This target is an S24/S26 family peptidase from Candidatus Saccharibacteria bacterium, and the sequence may be one domain of the full protein. The family is known for signal peptidases and LexA-like repressors.

Target sequence: MKSQRFSGLPKKAKEAHIFIVRRVVGRSMYPKLSPGQILLASPLFKRLRPGQVVIVNHHGKEKVKRIERIEKGHIFVVGDNLLASTDSRHFGWLRQADVVARVYWPKLTK

The binder is an antibody Fv, and residues are numbered sequentially along each chain, not by an antibody scheme.

Starting design, VH then VL: VH: QVQLQESGPGLVKPSQTLSLTCSFSGFSISDPTFDAGWIRQPSGKGLEWLAHISYFDTKRYNPSLKSRLTISKDTSKNQVSLKITSVTAADTAVYFCARFSLRRNAISDWGQGTLVTVSS VL: DIQMTQSTSSLSASVGDRVTITCRASQDISIYLSWYQQKPGKAVKLLIYYASNLQSGVPSRFSGSGSGTDYTLTISSLQQEDFATYFCLQSYDNRLTFGQGTKLEIK

Here is the predicted structure of the unmutated complex.
């Protein structure tokens, strides 16, 4: 096991580096994600697909958004709350390398 | 203002290849948000999406026609082209060039359409 | 495939009427729905995107609503220039599927 200690977690918790706990700030995914709500994400995602919710790094800021399109290593992300979201409609495509983690909980269907 | 102008042959004989070109003005197809394609409408019938091409040269085709369609772009001419092989009378329609807005997730601009008739 | 159904193919109305046109998707399309106006001899015009957002330059008498599978276009006070054919489009799955259209005719 790596030197990080993860008491009380399931067997996959030796991979606890795959879990990121984040608190939602802002309303870009409202009402499906409310300000202050907790989400669980993992940086160990395999294949990104349209419709998934991800945490991206844009100019040093983490943002939670939904993937609308994927093209040749690039993603176009949009917040579910169109009026409250600053996203790829404003700053354009991100690279897949800009994805910090995929959100796994809560489940966020379109 | 964005304008799309279709150019096509008007009349094509059965079994030949139909070639269409769309010229853009007021918008560069070298823009990273570029996405555009082709829609057709047979007389008195509904609209049928044919194909789209993105800035990244990612091509999407209507599955029912996929084996006969080729979409391409020429950035130096600011143009998008469509070829339909082995045409029949069923390919007689008005053909529209259309720009898809990623921001709106909708077709933001349409050409006027060009009639193509497949007849011997 | 996602099918889009406009159950009314033709609708007669008078200037000043409130008109509602419906569009139903065969599955949930999460507001990835847009409305278009087609007139003979003119380019097709985008009216509404994301189910309810009014496109720039479209008169405020046009509005859209709906979610999931059921969507409506409303014209609150019909004008002479509004007699046209109206189509919905789904863009949920990156395959563009149109409704069959609703022709709005003068009564």
């Amino acid at each position: 096991m790596k030197s990080q200690r993860f008491s009380g977690l399931p067997k996959k918790a030796k991979e606890a580096h795959i879990f990121i706990v984040r608190r939602v700030v802002g309303r870009s995914m409202y009402p499906k994600l409310s300000p202050g709500q907790i989400l669980l994400a993992s940086p160990l995602f395999k294949r990104l697909r349209p419709g998934q919710v991800v945490i991206v790094n844009h100019h040093g800021k983490e943002k939670v958004k939904r993937i609308e399109r994927i093209e040749k290593g690039h993603i176009f992300v949009v917040g579910d709350n169109l009026l409250a979201s600053t996203d790829s409609r404003h700053f354009g495509w991100l690279r897949q390398a800009d994805v910090v983690a995929r959100v796994y909980w809560p489940k966020l269907t379109k | 203002q964005v304008q799309l102008q279709e150019s096509g042959p008007g009349l094509v004989k059965p079994s030949q290849t139909l070639s269409l070109t769309c010229s853009f003005s007021g918008f560069s197809i070298s823009d990273p948000t570029f996405d555009a394609g082709w829609i057709r409408q047979p007389s008195g019938k509904g609209l049928e999406w044919l194909a789209h091409i993105s800035y990244f040269d990612t091509k999407r085709y209507n599955p029912s026609l996929k084996s006969r369609l080729t979409i391409s772009k020429d950035t130096s001419k600011n143009q998008v082209s469509l070829k339909i092989t082995s045409v029949t009378a069923a390919d007689t329609a008005v053909y529209f060039c259309a720009r898809f807005s990623l921001r709106r997730n909708a077709i933001s601009d349409w050409g006027q359409g060009t009639l193509v008739t497949v007849s011997s | 495939d996602i099918q889009m159904t406009q159950s009314t193919s033709s609708l007669s109305a008078s200037v000043g009427d409130r008109v509602t046109i419906t569009c139903r998707a065969s599955q949930d399309i999460s507001i990835y729905l847009s409305w278009y106006q087609q007139k003979p001899g003119k380019a097709v015009k985008l009216l509404i995107y994301y189910a309810s957002n009014l496109q720039s330059g479209v008169p405020s008498r046009f509005s859209g609503s709906g979610s999931g599978t059921d969507y409506t276009l409303t014209i609150s006070s019909l004008q002479q220039e509004d007699f046209a054919t109206y189509f919905c489009l789904q863009s949920y799955d990156n395959r563009l599927t149109f409704g069959q259209g609703t022709k709005l005719e003068i009564k």

The site combines strand residues Glu68, Arg69, Glu71, His74, Phe76 and Val78 with helix residues Leu82, Leu83, Ser88, Arg89, His90 and Phe91, and loop residues Lys72, Gly92, Trp93 and Lys110. It is a patch of mixed charge with some greasy and aromatic surface. All structures and outcomes here come from a prediction model, not from measurement, and real binding may differ.

In the starting design, VH covers the strands: Asp35 forms a salt bridge with target Arg69, Ser54 and Thr58 hydrogen-bond to Glu71, Phe56 lies against Glu71, Lys72, His74 and Trp93, and Leu102 sits on Arg69, Phe76 and Trp93. VL reaches Glu68, Leu82 and Lys110, mainly through tyrosines. This is the first incumbent.

## Variant 1: VH Phe56 to Leu, VL Tyr32 to Ser

This variant changes Phe56 in CDR-H2 and Tyr32 in CDR-L1 together. Predicted affinity falls sharply, and the incumbent stays. Phe56 packs against target Glu71, Lys72, His74 and Trp93, while Tyr32 covers Glu68 and Lys110. The model finds no trustworthy placement for the variant, so its new contacts cannot be read. Both changes remove an aromatic ring, which may cost contact area, but the pair cannot show which loss matters more.

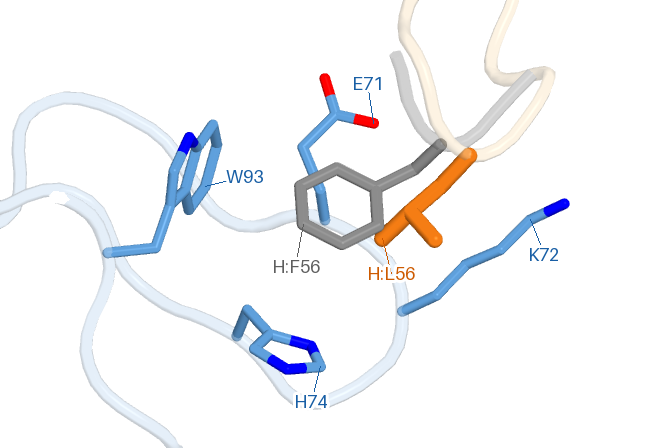
Close-up of VH Phe56 to Leu, with the old side chain in gray, the new one in orange, and target Glu71, Lys72, His74 and Trp93 in blue. Here and below, any dashes link polar atoms that lie close in one sampled model; a bond that most other predictions lack is treated as absent in the text.

## Variant 2: VL Ile31 to Asn

Here CDR-L1 residue Ile31 becomes Asn. The variant is predicted to bind much worse, so the incumbent is kept. Ile31 has no lasting contact with the target in the incumbent, and the variant's pose is too uncertain to interpret. The contacts therefore do not explain the size of the drop.

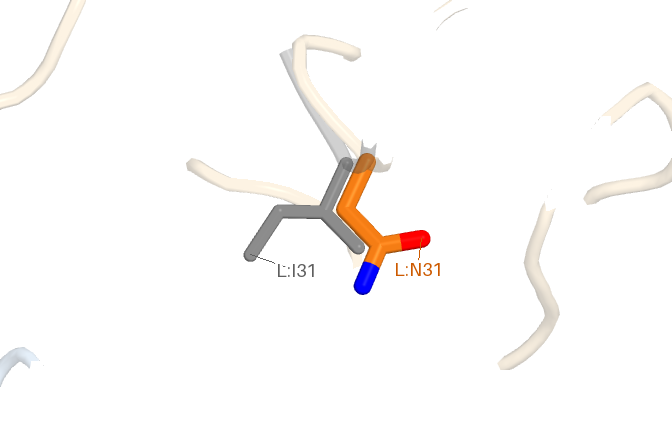
Close-up of VL Ile31 to Asn, with the variant laid onto the earlier design's pose and no target residue close enough to be drawn.

## Variant 3: VL Tyr32 to Phe

The change at CDR-L1 position 32 keeps the ring and removes only the hydroxyl. It is expected to hurt badly, and the incumbent remains in place. Tyr32 lies over target Glu68 and Lys110, both charged. Losing a polar group there may be unfavorable, although no hydrogen bond from Tyr32 is seen in the incumbent, and the variant has no reliable pose to compare.

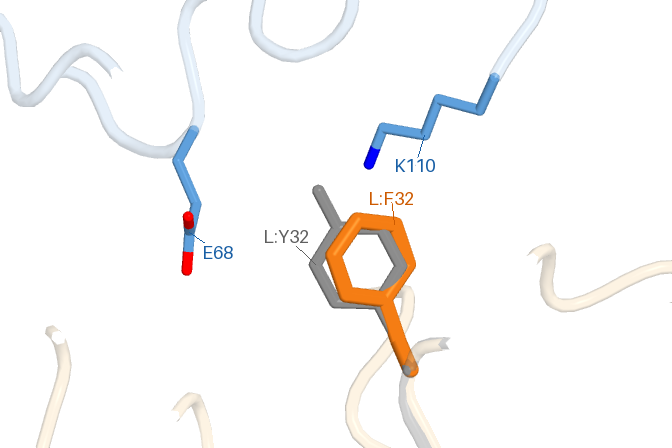
Close-up of VL Tyr32 to Phe, with the variant laid onto the earlier design's pose, beside target Glu68 and Lys110.

## Variant 4: VH Asn105 to Ser

Asn105, in CDR-H3, is shortened to Ser. Predicted affinity drops a long way; the incumbent is unchanged. Asn105 hydrogen-bonds to target Glu68. Ser is also polar but smaller, so it may not reach the same partner. That remains an inference, since the model does not place this variant with confidence.

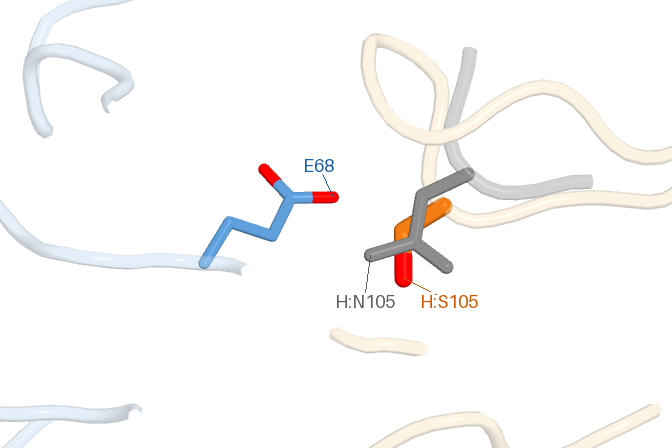
Close-up of VH Asn105 to Ser, with the variant laid onto the earlier design's pose, beside target Glu68.

## Variant 5: VH Thr58 to Arg, VL Tyr50 to Pro

Two changes come together, in CDR-H2 and CDR-L2. The variant is predicted to bind worse, and the incumbent holds. Thr58 had hydrogen-bonded to target Glu71; Arg58 instead forms salt bridges with Glu68 and Asp80 and packs on Leu82, but sits near the like charge of Arg66. Tyr50 had hydrogen-bonded to Glu68 and packed on Leu82, whereas Pro50 has no steady contact. The whole pose also shifts, so the loss cannot be assigned to either change.

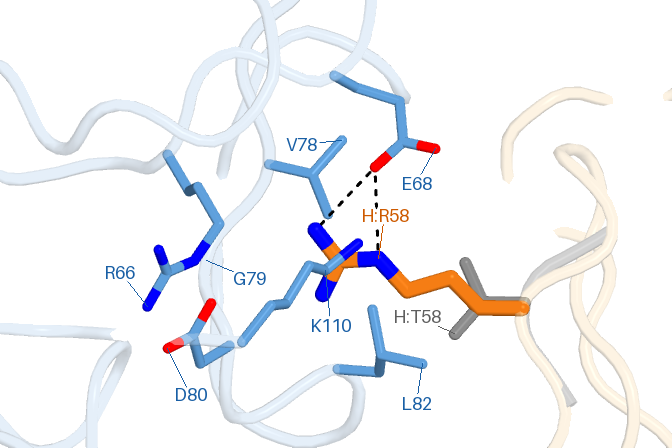
Close-up of VH Thr58 to Arg, with the old binder laid onto the new pose, near target Arg66, Glu68, Val78, Gly79, Asp80, Leu82 and Lys110.

## Variant 6: VH Asp35 to Glu

In CDR-H1, Asp35 becomes Glu, one carbon longer with the same charge. Predicted affinity rises, and this variant becomes the incumbent. At position 35 the listed contacts are the same: a salt bridge with target Arg69, and a like charge near Glu71. The differences lie in VL, where Ile31 now packs on Leu82, Tyr32 hydrogen-bonds to Glu68, and Tyr50 packs on Arg89 but gives up its hydrogen bond to Glu68. The longer side chain may let the chains settle slightly differently.

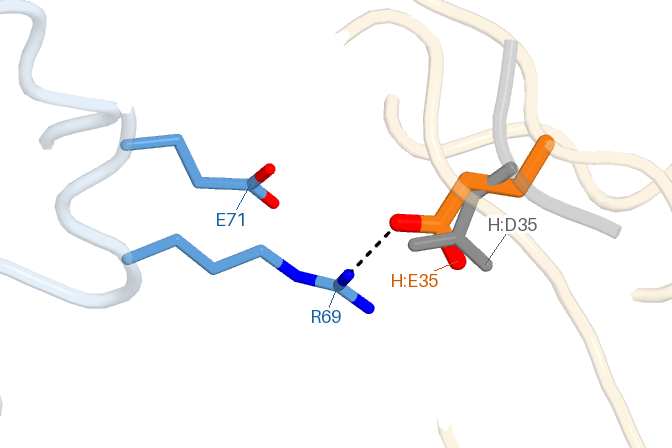
Close-up of VH Asp35 to Glu, beside target Arg69 and Glu71.

## Variant 7: VH Thr33 to Tyr

Thr33, also in CDR-H1, is replaced by Tyr. Predicted affinity stays about level, so the incumbent is retained. Thr33 only grazes target Trp93. Tyr33 packs on Phe76, Arg89 and Gly92 and hydrogen-bonds to the backbone of Ser88 and Gly92. Meanwhile, VH Leu102 loses its packing on Arg69 and VL Tyr50 loses its packing on Arg89. Those losses may offset the gains.

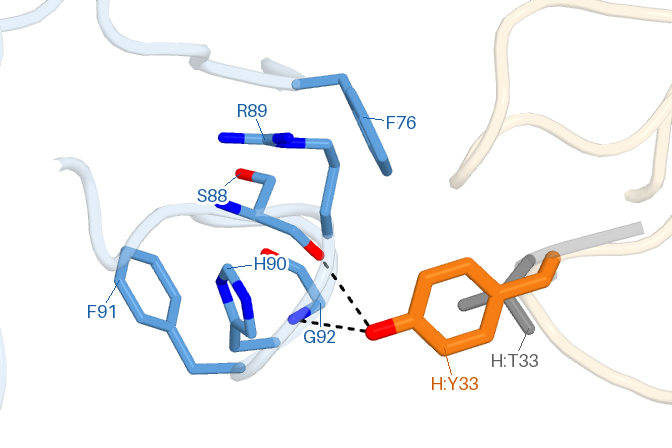
Close-up of VH Thr33 to Tyr, near target Phe76, Ser88, Arg89, His90, Phe91 and Gly92.

## Variant 8: VH Thr58 to Tyr

This single change puts a large aromatic side chain at CDR-H2 position 58. It is expected to hurt severely, and the incumbent stands. Thr58 hydrogen-bonds to target Glu71. No dependable pose emerges for Tyr58, but its much greater size may not fit where a small residue sat.

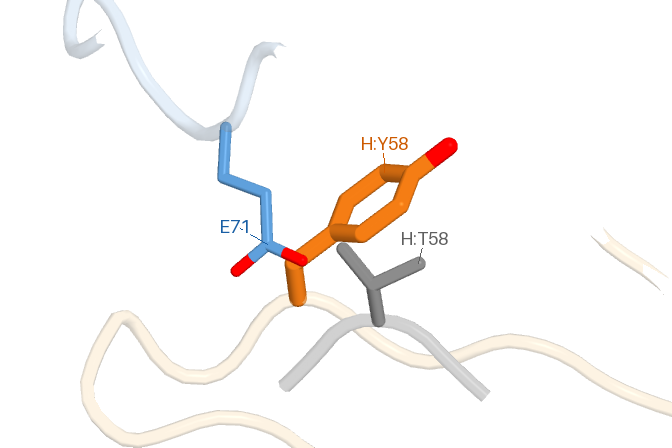
Close-up of VH Thr58 to Tyr, beside target Glu71.

## Variant 9: VH Ser54 to His

Ser54 in CDR-H2 becomes His. The model predicts far worse binding, and the incumbent carries on. Ser54 makes a hydrogen bond to target Glu71. His is polar too, but bulkier, and crowding is a plausible cause; the variant's placement is too unsure to confirm it.

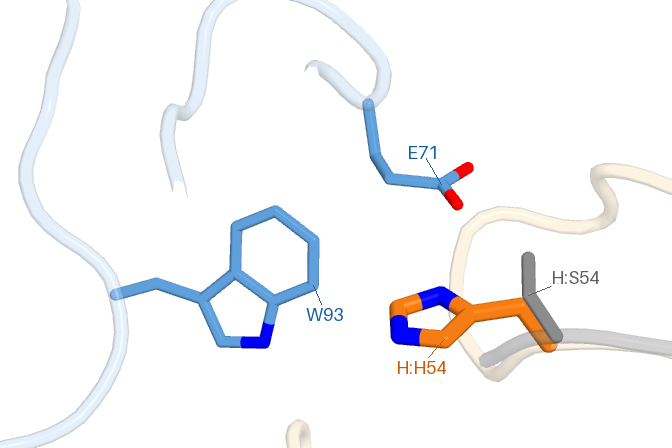
Close-up of VH Ser54 to His, beside target Glu71 and Trp93.

## Variant 10: VH Ser54 to Asp, VH Phe56 to Leu

Two CDR-H2 changes are made at once. Predicted affinity falls steeply, leaving the incumbent as it was. Ser54 hydrogen-bonds to target Glu71, and Phe56 packs on Glu71, Lys72, His74 and Trp93. Asp54 would bring a negative charge towards Glu71, which may repel it, while Leu56 gives up the ring. The model is not confident of the pose, and the two effects cannot be separated.

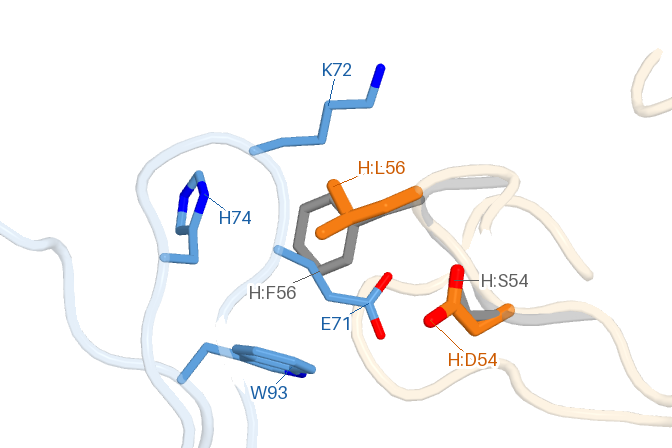
Close-up of VH Phe56 to Leu and VH Ser54 to Asp, with the variant laid onto the earlier design's pose, beside target Glu71, Lys72, His74 and Trp93.

## Variant 11: VL Tyr32 to Leu

CDR-L1 position 32 changes again, this time to Leu. The variant is predicted to bind much worse, and the incumbent is not replaced. Tyr32 hydrogen-bonds to target Glu68 and packs on Glu68 and Leu82; Leu32 keeps only the contact with Leu82. VH Leu102 also loses its packing on Arg69. A greasy side chain cannot replace the polar contact with Glu68, which probably contributes to the drop.

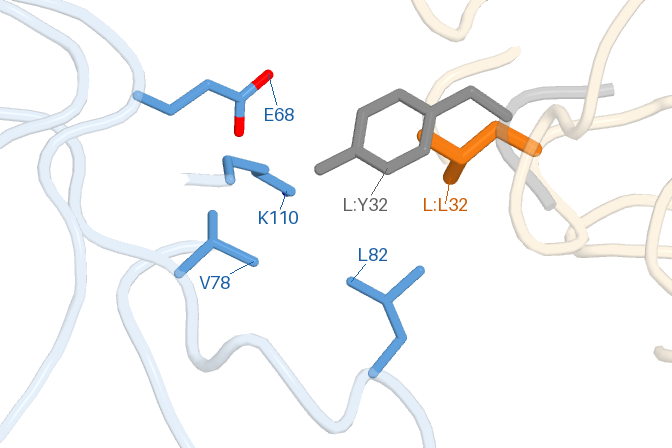
Close-up of VL Tyr32 to Leu, near target Glu68, Val78, Leu82 and Lys110.

## Variant 12: VH Thr33 to Tyr, VH Glu35 to Asp

Both changes are in CDR-H1, and the second restores the starting residue at position 35. Together they are expected to help, and the variant becomes the incumbent. Tyr33 packs on target Phe76, Arg89 and Gly92 and hydrogen-bonds to the backbone of Gly92, where Thr33 made only slight contact with Trp93. Asp35 keeps the salt bridge with Arg69, and the like charge near Glu71 is no longer seen. Since Tyr33 beside Glu35 brought no clear gain, the shorter acid may suit the larger neighbor better.

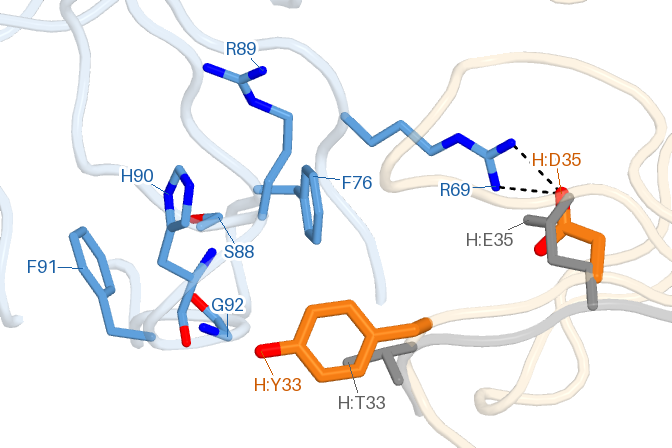
Close-up of VH Thr33 to Tyr and VH Glu35 to Asp, near target Arg69, Phe76, Ser88, Arg89, His90, Phe91 and Gly92.

## Variant 13: VH Leu102 to Glu

Leu102 in CDR-H3 becomes Glu. Predicted affinity collapses, and the incumbent is kept. Leu102 packs on target Arg69, Phe76 and Trp93. Glu puts a charge beside two aromatic residues, probably a poor exchange for a greasy contact, even with Arg69 nearby. The variant gives no clear pose.

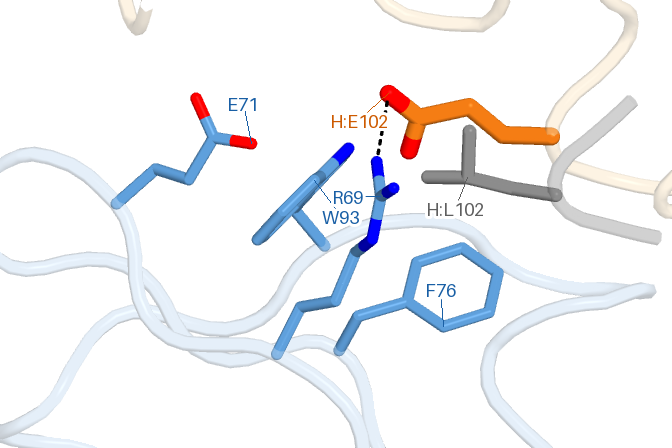
Close-up of VH Leu102 to Glu, beside target Arg69, Glu71, Phe76 and Trp93.

## Variant 14: VL Ile31 to Thr

CDR-L1 position 31 is changed to Thr. Predicted affinity is essentially unchanged, so the incumbent stays. Ile31 packs on target Leu82, and Thr31, smaller and more polar, has only a light touch there. This contact seems to contribute little.

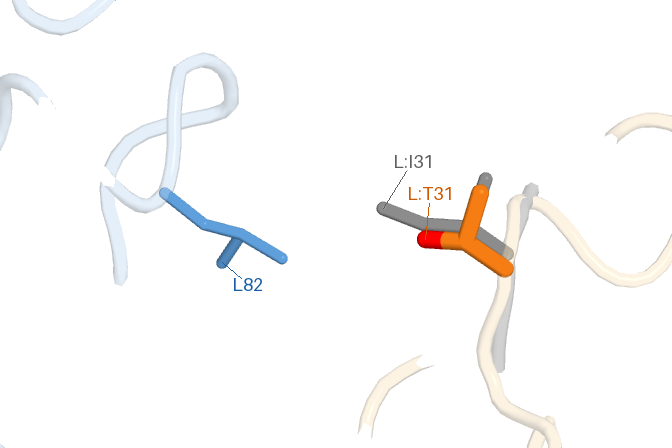
Close-up of VL Ile31 to Thr, beside target Leu82.

## Variant 15: VH Arg60 to Tyr

Arg60, in CDR-H2, is replaced by Tyr. Predicted affinity rises, and the variant takes over as the incumbent. Arg60 forms a salt bridge with target Glu71 but sits near the like charge of Arg69. Tyr60 hydrogen-bonds to Glu71 without carrying that charge, which may account for the gain, even though VH Thr58 loses its own hydrogen bond to Glu71.

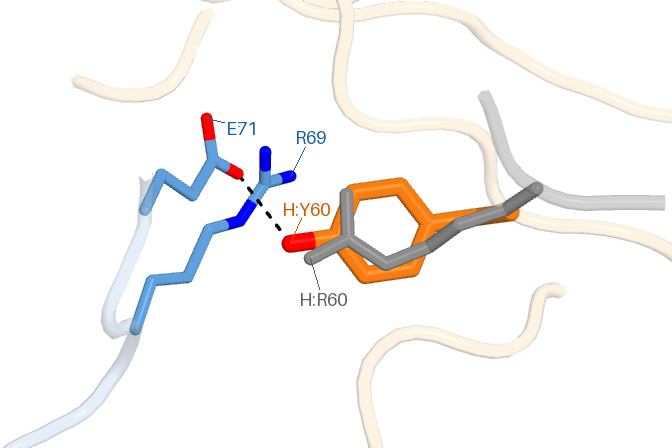
Close-up of VH Arg60 to Tyr, beside target Arg69 and Glu71.

## The best design

The best design overall is this last variant. It differs from the start by VH Thr33 to Tyr and VH Arg60 to Tyr, with Asp35 back in place, and its predicted affinity is far higher than the starting design's.

Best design, VH then VL: VH: QVQLQESGPGLVKPSQTLSLTCSFSGFSISDPYFDAGWIRQPSGKGLEWLAHISYFDTKYYNPSLKSRLTISKDTSKNQVSLKITSVTAADTAVYFCARFSLRRNAISDWGQGTLVTVSS VL: DIQMTQSTSSLSASVGDRVTITCRASQDISIYLSWYQQKPGKAVKLLIYYASNLQSGVPSRFSGSGSGTDYTLTISSLQQEDFATYFCLQSYDNRLTFGQGTKLEIK

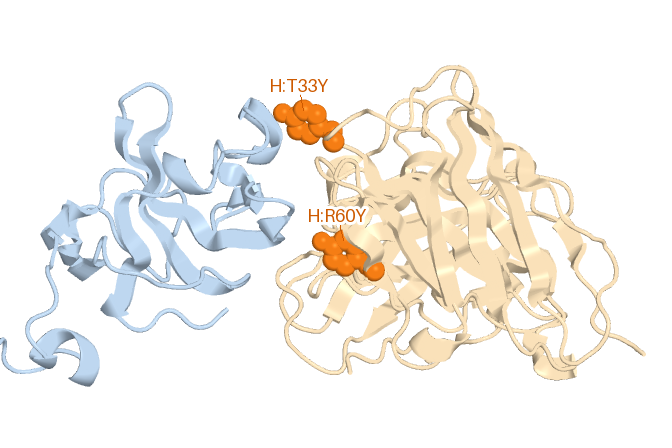
The whole final complex, with the target in pale blue, the binder in pale orange, and the side chains that differ from the start as orange spheres.

## What this target wants from a binder

The predictions favor a VH that meets the charged strands with matched, compact groups. At position 35, an acid pairs with target Arg69; Glu is favored beside Thr33, whereas Asp beside Tyr33 does better still. Tyr33 adds contact with Phe76, Arg89 and Gly92, but its benefit appears only with Asp35. Near Glu71, a neutral Tyr at position 60 is favored over Arg.

Positions 54 and 58 appear to want small polar residues. His54 and Tyr58 each hurt alone, while Asp54 and Arg58 were tried only alongside other changes. Phe56 is best kept aromatic, though Leu there was never tested alone. Position 102 calls for a greasy side chain against Phe76 and Trp93, not an acid, and Asn105 is preferred over Ser for reaching Glu68.

In VL, Tyr32 is the clearest requirement: Phe and Leu each bring a large predicted loss, so both ring and hydroxyl seem to matter near Glu68. Position 31 tolerates Thr but not Asn, for reasons the contacts leave open. Tyr50 also contributes contacts, but its own importance is unresolved. The main things to avoid are bulk at 54 or 58, charge at 102, and loss of the tyrosine at VL 32.